User: How does a nanobody grip a surface that mixes hydrophobic strands with many positively charged arginines? That is the problem posed by this site on the ribonuclease P protein component from Microbacteriaceae.

Target: MGTPHSIVYLRARDSGAPTRFGFIVAKTVGNAVTRNLVRRRLRSVGRDVLATHATGVDVVIRALPGSPEVSWATLHEEISAGIDRGVKKQ

Starting nanobody: DVQLVESGGGLVQPGGSLRLSCAASGRTVSRYTMGWFRQAPGKAREFVVAIDRNGDTLDAVSLEGRFTISRDNAKNTVYLQINSLRPEDTAVYYCASPLKNSDFPGVLPEDYAYWGQGTLVTVSS

Predicted structure:
Amino acid sequence: MGTPHSIVYLRARDSGAPTRFGFIVAKTVGNAVTRNLVRRRLRSVGRDVLATHATGVDVVIRALPGSPEVSWATLHEEISAGIDRGVKKQ
Amino acid sequence: DVQLVESGGGLVQPGGSLRLSCAASGRTVSRYTMGWFRQAPGKAREFVVAIDRNGDTLDAVSLEGRFTISRDNAKNTVYLQINSLRPEDTAVYYCASPLKNSDFPGVLPEDYAYWGQGTLVTVSS
């Protein structure tokens, strides 16, 4: 599932297995300082997603170029919506 | 035939650091996804971190950035740097690689085909 600033990879689980959330911040996103900022934001988003989807999915987020330039709230909204769309298509 | 051999495990104190190594043969670490998993006593094998052929890392949210993967292509070896060690990090750590590269980054043990024997890390108070 694509969003303006990230790609959301989803895989549904057949069991009540715990949801796993991971992320990829490629070198094309920016320098080390910029990438660490994006990583910190993605960790925060992942914690919130795990609270609402505790079981049943694997989620991996790939940050896109431009993601450091949007607010944390914008990134959170985009990723949450992408996950919700992916879950509903299950 | 792919072989992965982990080393570097041992007994460490809380707050310490440790670097694990995974020497590979039969597969070039710069051309395939390489990952680390761990298994604590009585628990399922848990994804830690991976690095793909582009050098991009796949990080697990639950581990809060204390685990860093790197590789040395000349030695065909992958490393796991573990910082700020805690008793809950006690586990057998496994190096792994999937059967083939994939667009969906693998975070489950079943996404990986090749496994090392594991190296034990014990963090005691």

Model: It has to cover nonpolar surface while accommodating the charges nearby. All structures and outcomes here are computed, not measured. Numbering is sequential along each chain, and each mutant is made from, and compared with, the best binder so far, the working design.

User: What happens to binding with Thr57Asp?

Model: It is predicted to stay roughly unchanged, so Thr57 remains. Either residue in this CDR2 position only grazes the target, and the new carboxylate forms no salt bridge with target Arg39.

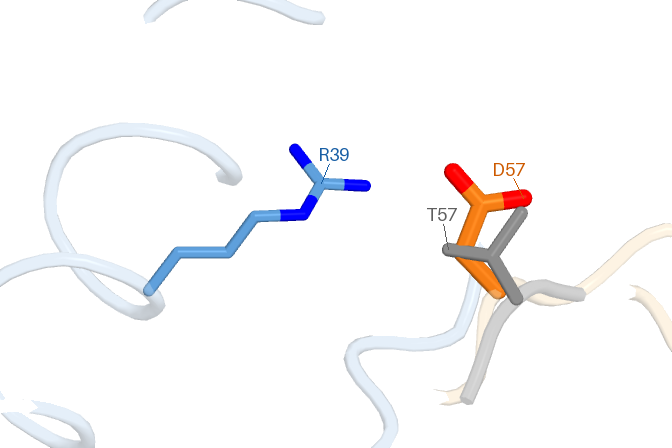
Thr57Asp beside target Arg39, with the old side chain gray, the new one orange and the target blue. Throughout, dashed lines are the polar contacts of just the one model drawn; the discussion ignores those that don't recur across predictions.

User: Which binds more strongly, Val107Leu or the working design?

Model: The mutant, by a large predicted margin, and it becomes the working design. In CDR3, valine rests against target Arg20 and Asp58, whereas leucine lies across Arg20, Phe21, Gly22 and Val60. Its extra reach probably buries more nonpolar strand surface.

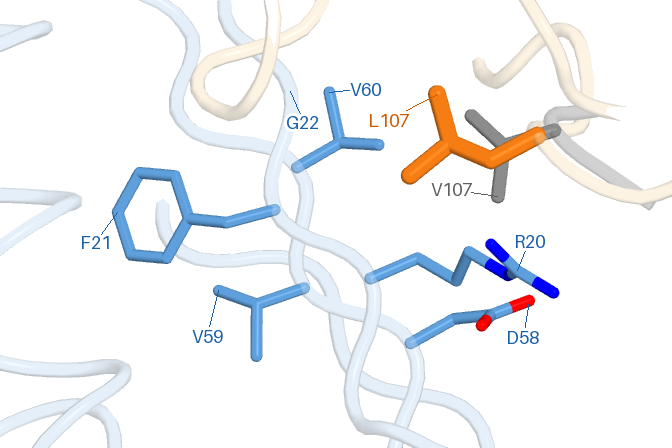
Val107Leu among target Arg20, Phe21, Gly22, Asp58 and Val60.

User: Should Asn54Asp, Leu58Thr, Leu99Lys and Pro109Asp together bind worse?

Model: No, they are expected to bind better, and all four carry forward. Binder Asp109 gains a salt bridge to target Arg20, while Thr58 keeps leucine's contacts with target Ile24 and Val60 but gives up Gly22 and Phe23. Binder Asp54 and Lys99 make no lasting contact. The new charge pair may help, but no mutation can be credited alone.

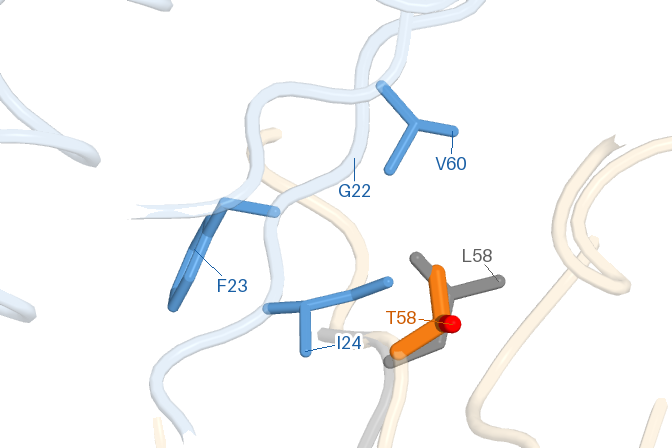
Leu58Thr beside target Gly22, Phe23, Ile24 and Val60.

User: How does a mutant with Asp56Gln, Thr58Asp, Phe104Leu and Leu108Met fare?

Model: Far worse in the prediction, so it is dropped. It cannot be placed reliably, leaving its contacts unknown. The mutations remove the charge paired with target Arg62 and the aromatic ring covering target Tyr9, Leu10 and Arg11, but any of the four could contribute.

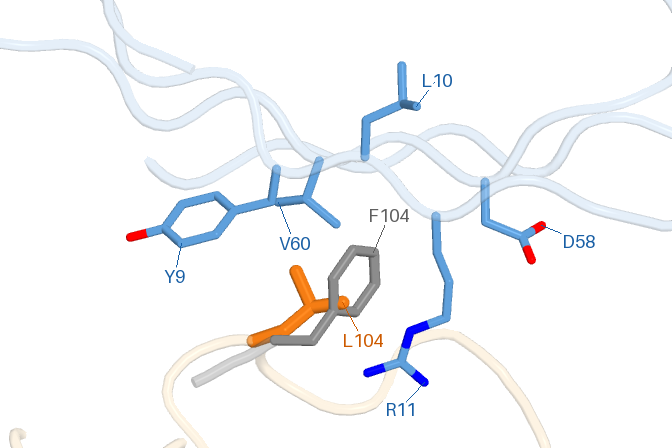
Phe104Leu laid onto the earlier pose, with target Tyr9, Leu10, Arg11, Asp58 and Val60.

User: What does Thr33Val do to binding?

Model: Predicted binding gets much weaker, so Thr33 stays. Neither side chain at this CDR1 position steadily touches the target, yet binder Asp109 and Glu110 lose their salt bridges to target Arg20. The hydroxyl may support the binder's loop structure, though the contacts do not establish that.

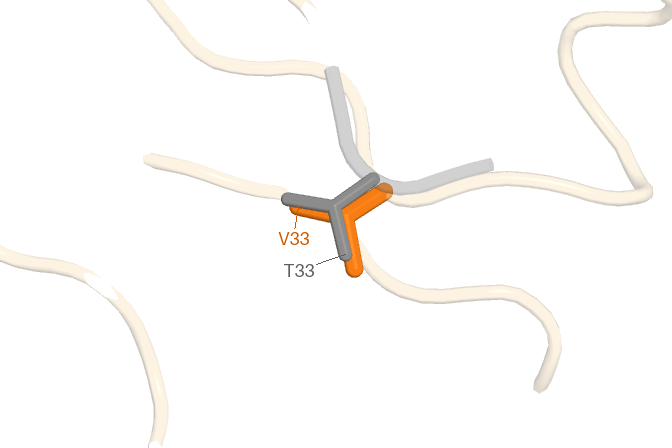
Thr33Val, with no target residue close enough to draw.

User: How does Pro105Gly rank against the working design?

Model: The mutant is modelled as stronger and takes its place. Proline sits against target Tyr9, Ile24 and Val60, while glycine just brushes Ile24. Binder Asp103 now meets target Tyr9, Leu107 reaches target Gly22, and Asp56 trades its salt bridge with target Arg62 for a hydrogen bond to the Lys27 backbone. A more flexible CDR3 may let other residues settle better.

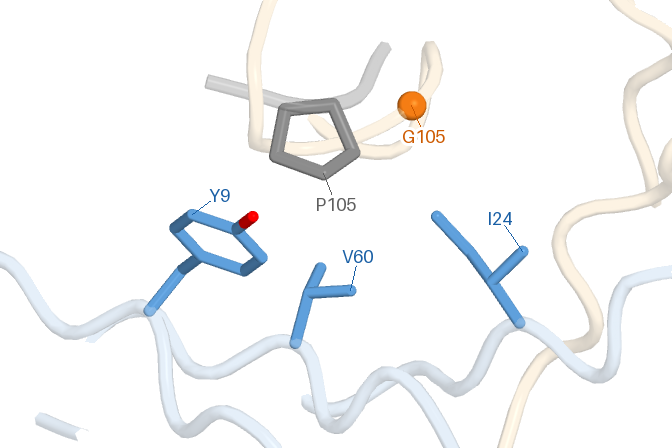
Pro105Gly near target Tyr9, Ile24 and Val60.

User: Should we expect weaker binding from Val29Ile?

Model: No, the prediction is about the same, and Val29 stays. Both side chains in CDR1 lack any stable contact with the target.

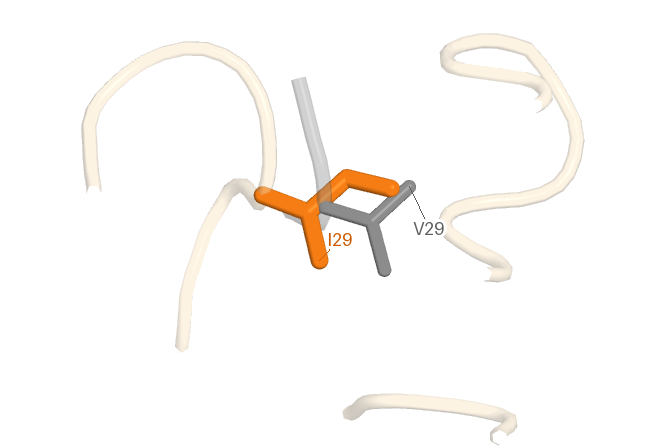
Val29Ile, with no target residue within drawing range.

User: Briefly, how does Thr58Asn do?

Model: It is predicted to fare worse and is set aside. Asparagine keeps the contact with target Ile24 and adds a hydrogen bond to the Phe23 backbone. However, binder Leu63 loses its backbone hydrogen bond to target Arg43, and Leu107 leaves target Gly22. The new bond may come at the expense of the wider fit.

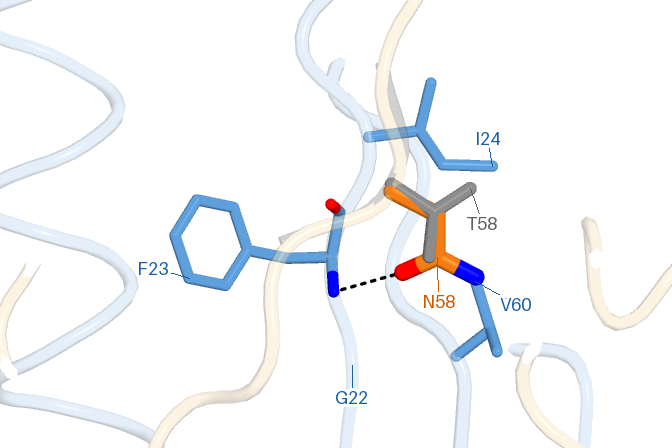
Thr58Asn beside target Gly22, Phe23, Ile24 and Val60.

User: What if we go with Gly55Val?

Model: Computed binding weakens, so glycine stays. Valine presses against target Lys27, which glycine hardly reaches, and binder Asp56 switches from that residue's backbone to target Arg62. The added bulk may shift CDR2 unfavorably.

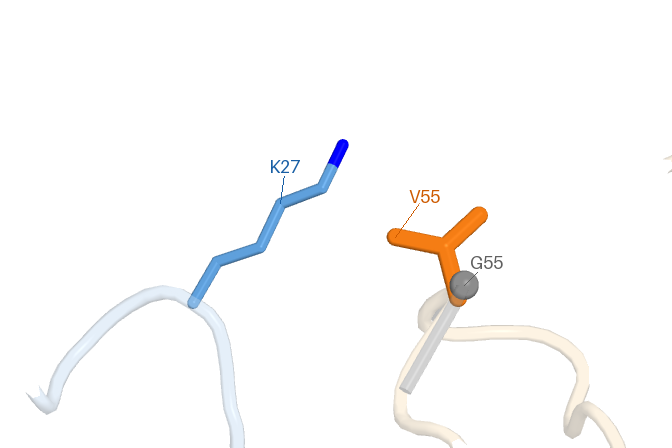
Gly55Val next to target Lys27.

User: Which is stronger, Asp103Asn or the working design?

Model: Neither; they are predicted to be equivalent, and Asp103 remains. Acid and amide both lean on target Tyr9, suggesting that this contact needs no charge.

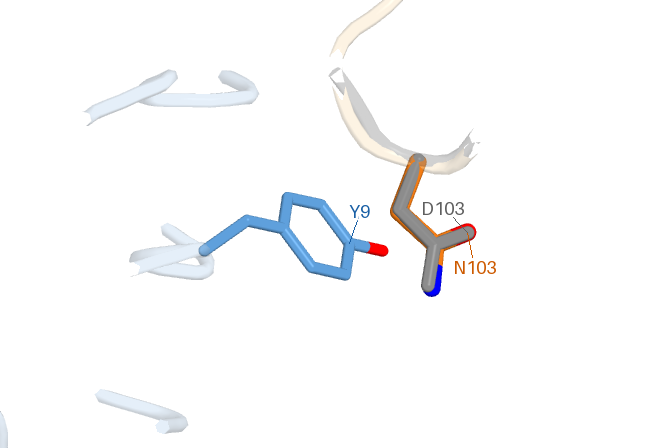
Asp103Asn next to target Tyr9.

User: Would Asp109Glu cost us any binding?

Model: No, it is expected to bind about equally, so Asp109 stays. Glutamate only skims target Arg20, where aspartate makes a salt bridge. That bridge therefore seems dispensable here.

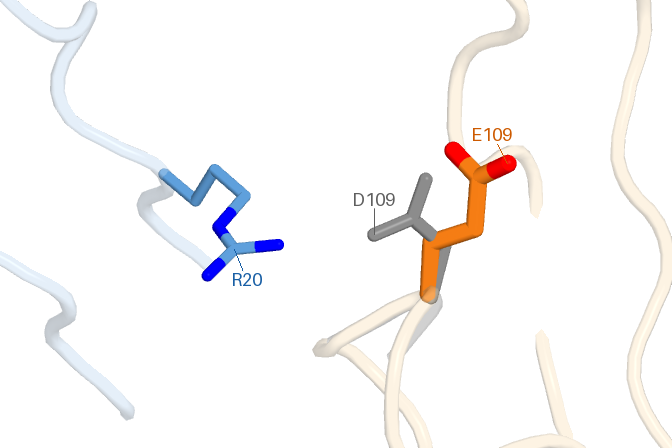
Asp109Glu next to target Arg20.

User: How do Thr57Asn, Thr58Val, Leu107His and Leu108Arg fare together?

Model: Far worse by prediction, and none is kept. The CDR2 contacts at 57 and 58 change little. His107 retains leucine's partners and adds hydrogen bonds to the backbone of target Arg20 and Val59. Arg108 pairs with target Asp58 but approaches the positive Arg11 and Arg20. Burying a polar ring and crowding like charges could both hurt, though this mutant cannot separate the causes.

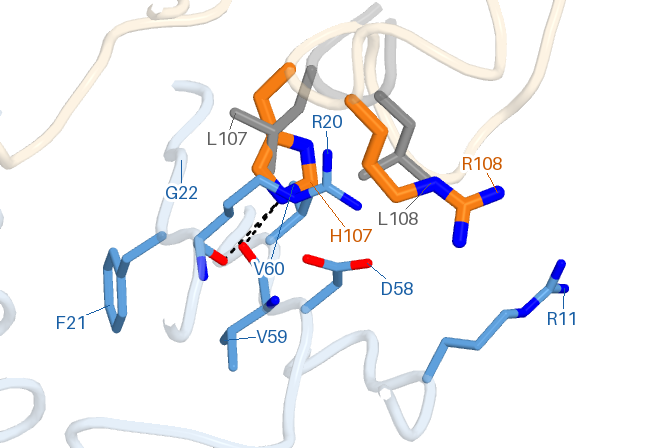
Leu107His and Leu108Arg among target Arg11, Arg20, Phe21, Asp58, Val59 and Val60.

User: What happens with Asp59Asn?

Model: Predicted binding hardly moves, so binder Asp59 remains. The salt bridge to target Arg39 disappears, but the packing and backbone-to-backbone hydrogen bond with target Phe23 persist. These seem to matter more than the charge.

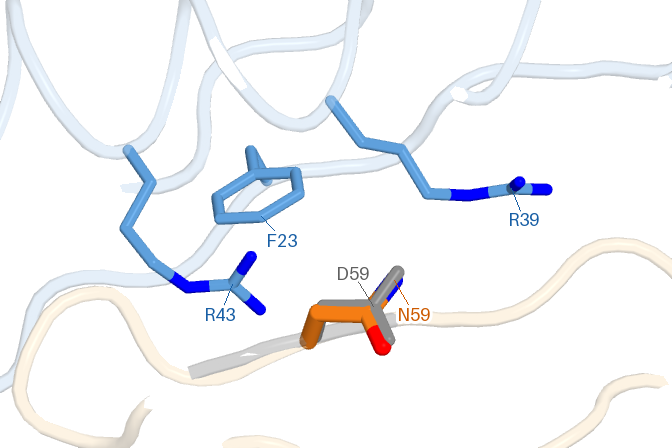
Asp59Asn with target Phe23, Arg39 and Arg43.

User: Rank the combination of Asp54Ile, Asp59Trp, Asp103Arg and Leu107Pro against the working design.

Model: The working design is predicted to bind far more strongly and stays. The mutant sits differently: Trp59 lies along target Leu10, Arg11 and Ala12 instead of Phe23, and Pro107 meets target Tyr9. Binder Ile54 and Arg103 hold no steady contact. Together, the changes in size, charge and backbone freedom probably disrupt the original fit.

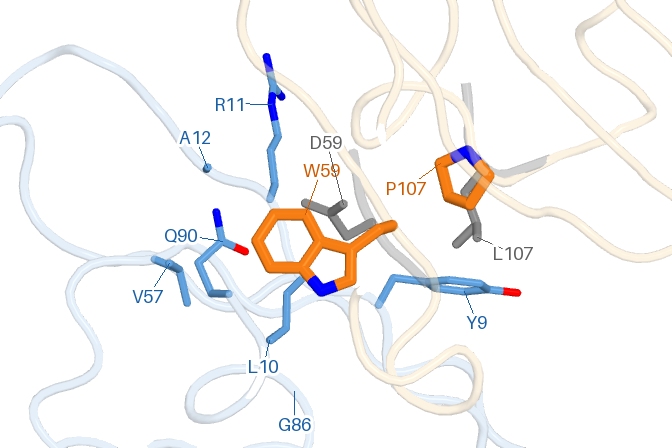
Asp59Trp and Leu107Pro, with the old binder laid onto the new pose near target Tyr9, Leu10, Arg11, Ala12 and Gln90.

User: Should Arg31Thr, Thr58Met, Ser102Gly and Leu107Ile together bind worse?

Model: Yes, far worse in the model, so they are discarded. Of leucine's target partners, Ile107 keeps only Val60. Met58 still touches target Ile24, and binder positions 31 and 102 stay out of steady contact. Isoleucine's branching near the backbone may fit poorly, but its effect is not isolated.

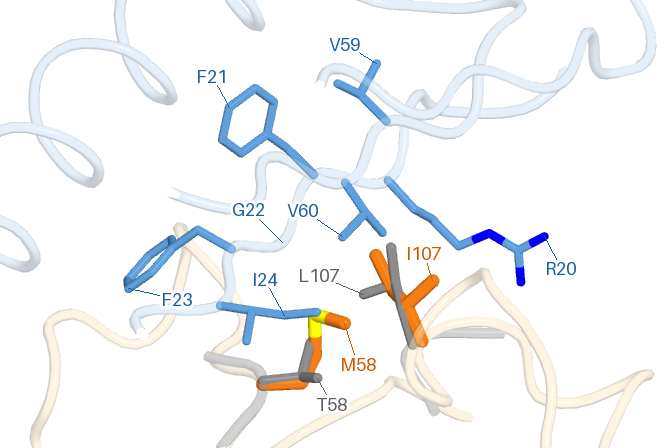
Leu107Ile and Thr58Met with target Arg20, Phe21, Gly22, Ile24 and Val60.

User: How does Asp56Ile fare?

Model: Worse, according to the prediction, so Asp56 stays. Isoleucine still rests on target Ala26, but its side chain cannot hydrogen-bond to the Lys27 backbone. Losing that polar contact is a plausible cause.

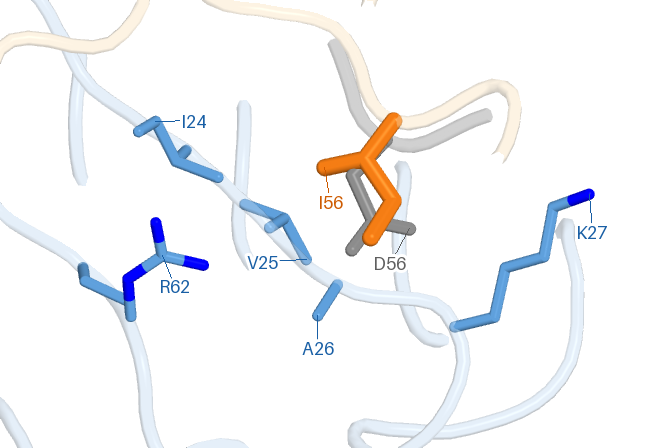
Asp56Ile near target Ala26, Lys27 and Arg62.

User: What happens if we combine Val29Ile, Arg31Asn, Thr58Ile and Ser102Asp?

Model: Modelled binding gets much weaker, and the working design stands. Asp102 gains a salt bridge to target Arg11 as binder Glu110 loses its own. Ile58 keeps the contact with target Ile24, and the CDR1 positions remain unengaged. These contacts do not explain so large a drop.

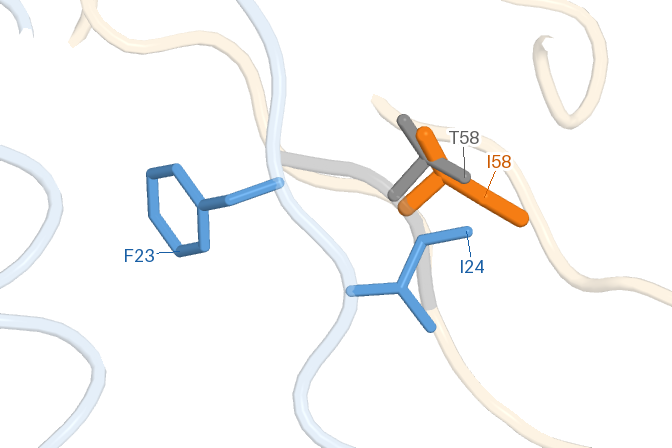
Thr58Ile beside target Phe23 and Ile24.

User: Which binds better, Leu108Arg or the working design?

Model: They look equivalent in the prediction, so Leu108 stays. Leucine lies against target Arg20 and Asp58. Arginine forms a salt bridge with that aspartate, perhaps offset by repulsion from target Arg11 and Arg20. This mutation alone thus does not account for the earlier drop in the mutant containing His107.

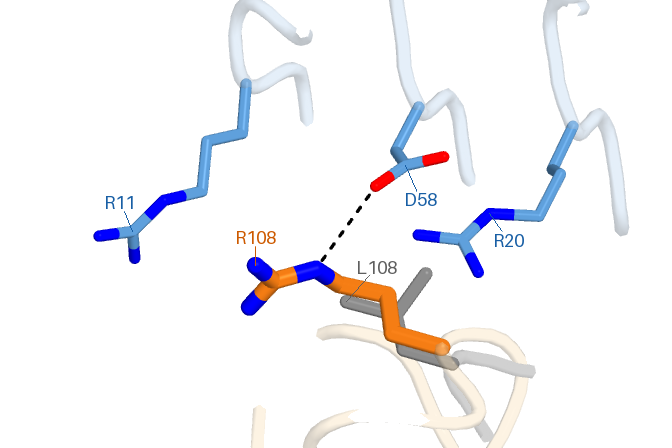
Leu108Arg among target Arg11, Arg20 and Asp58.

User: Which design comes out best overall?

Model: The one carrying Asn54Asp, Leu58Thr, Leu99Lys, Pro105Gly, Val107Leu and Pro109Asp, which is predicted to bind far better than the start.

Final nanobody: DVQLVESGGGLVQPGGSLRLSCAASGRTVSRYTMGWFRQAPGKAREFVVAIDRDGDTTDAVSLEGRFTISRDNAKNTVYLQINSLRPEDTAVYYCASPKKNSDFGGLLDEDYAYWGQGTLVTVSS

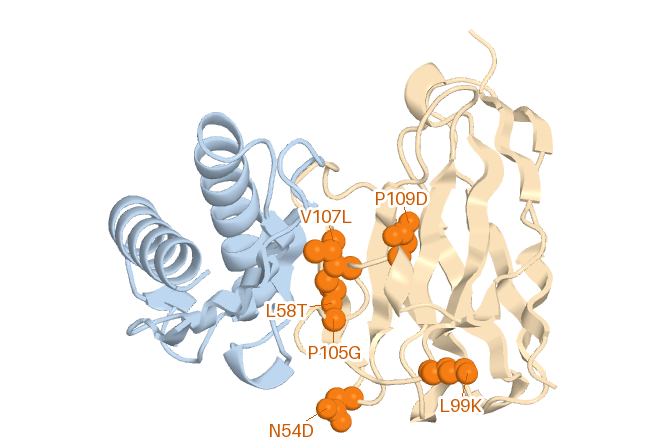
The final complex, with the target pale blue, the binder pale orange and side chains that differ from the start as orange spheres.

User: What does this target want from a binder?

Model: The predictions favor close nonpolar packing on its strands. The clearest gain is binder Leu107 over target Arg20, Phe21, Gly22 and Val60, and glycine is preferred to proline at binder position 105. Phe104 covers the patch around target Tyr9, while binder residues 59 and 61 pair their backbones with target Phe23 and Phe21, although no mutant tests Phe104 or Val61 alone.

In CDR2, they favor glycine at 55, a hydrogen-bonding aspartate at 56 and threonine at 58. Acidic residues complement the target's arginines, but the salt bridges from binder positions 59 and 109 each appear dispensable, and 103 and 108 tolerate a change of charge. The predictions argue against valine at 33 or 55, isoleucine at 56 and asparagine at 58, and, less certainly, against replacing Leu107, since every combination that does so fares far worse.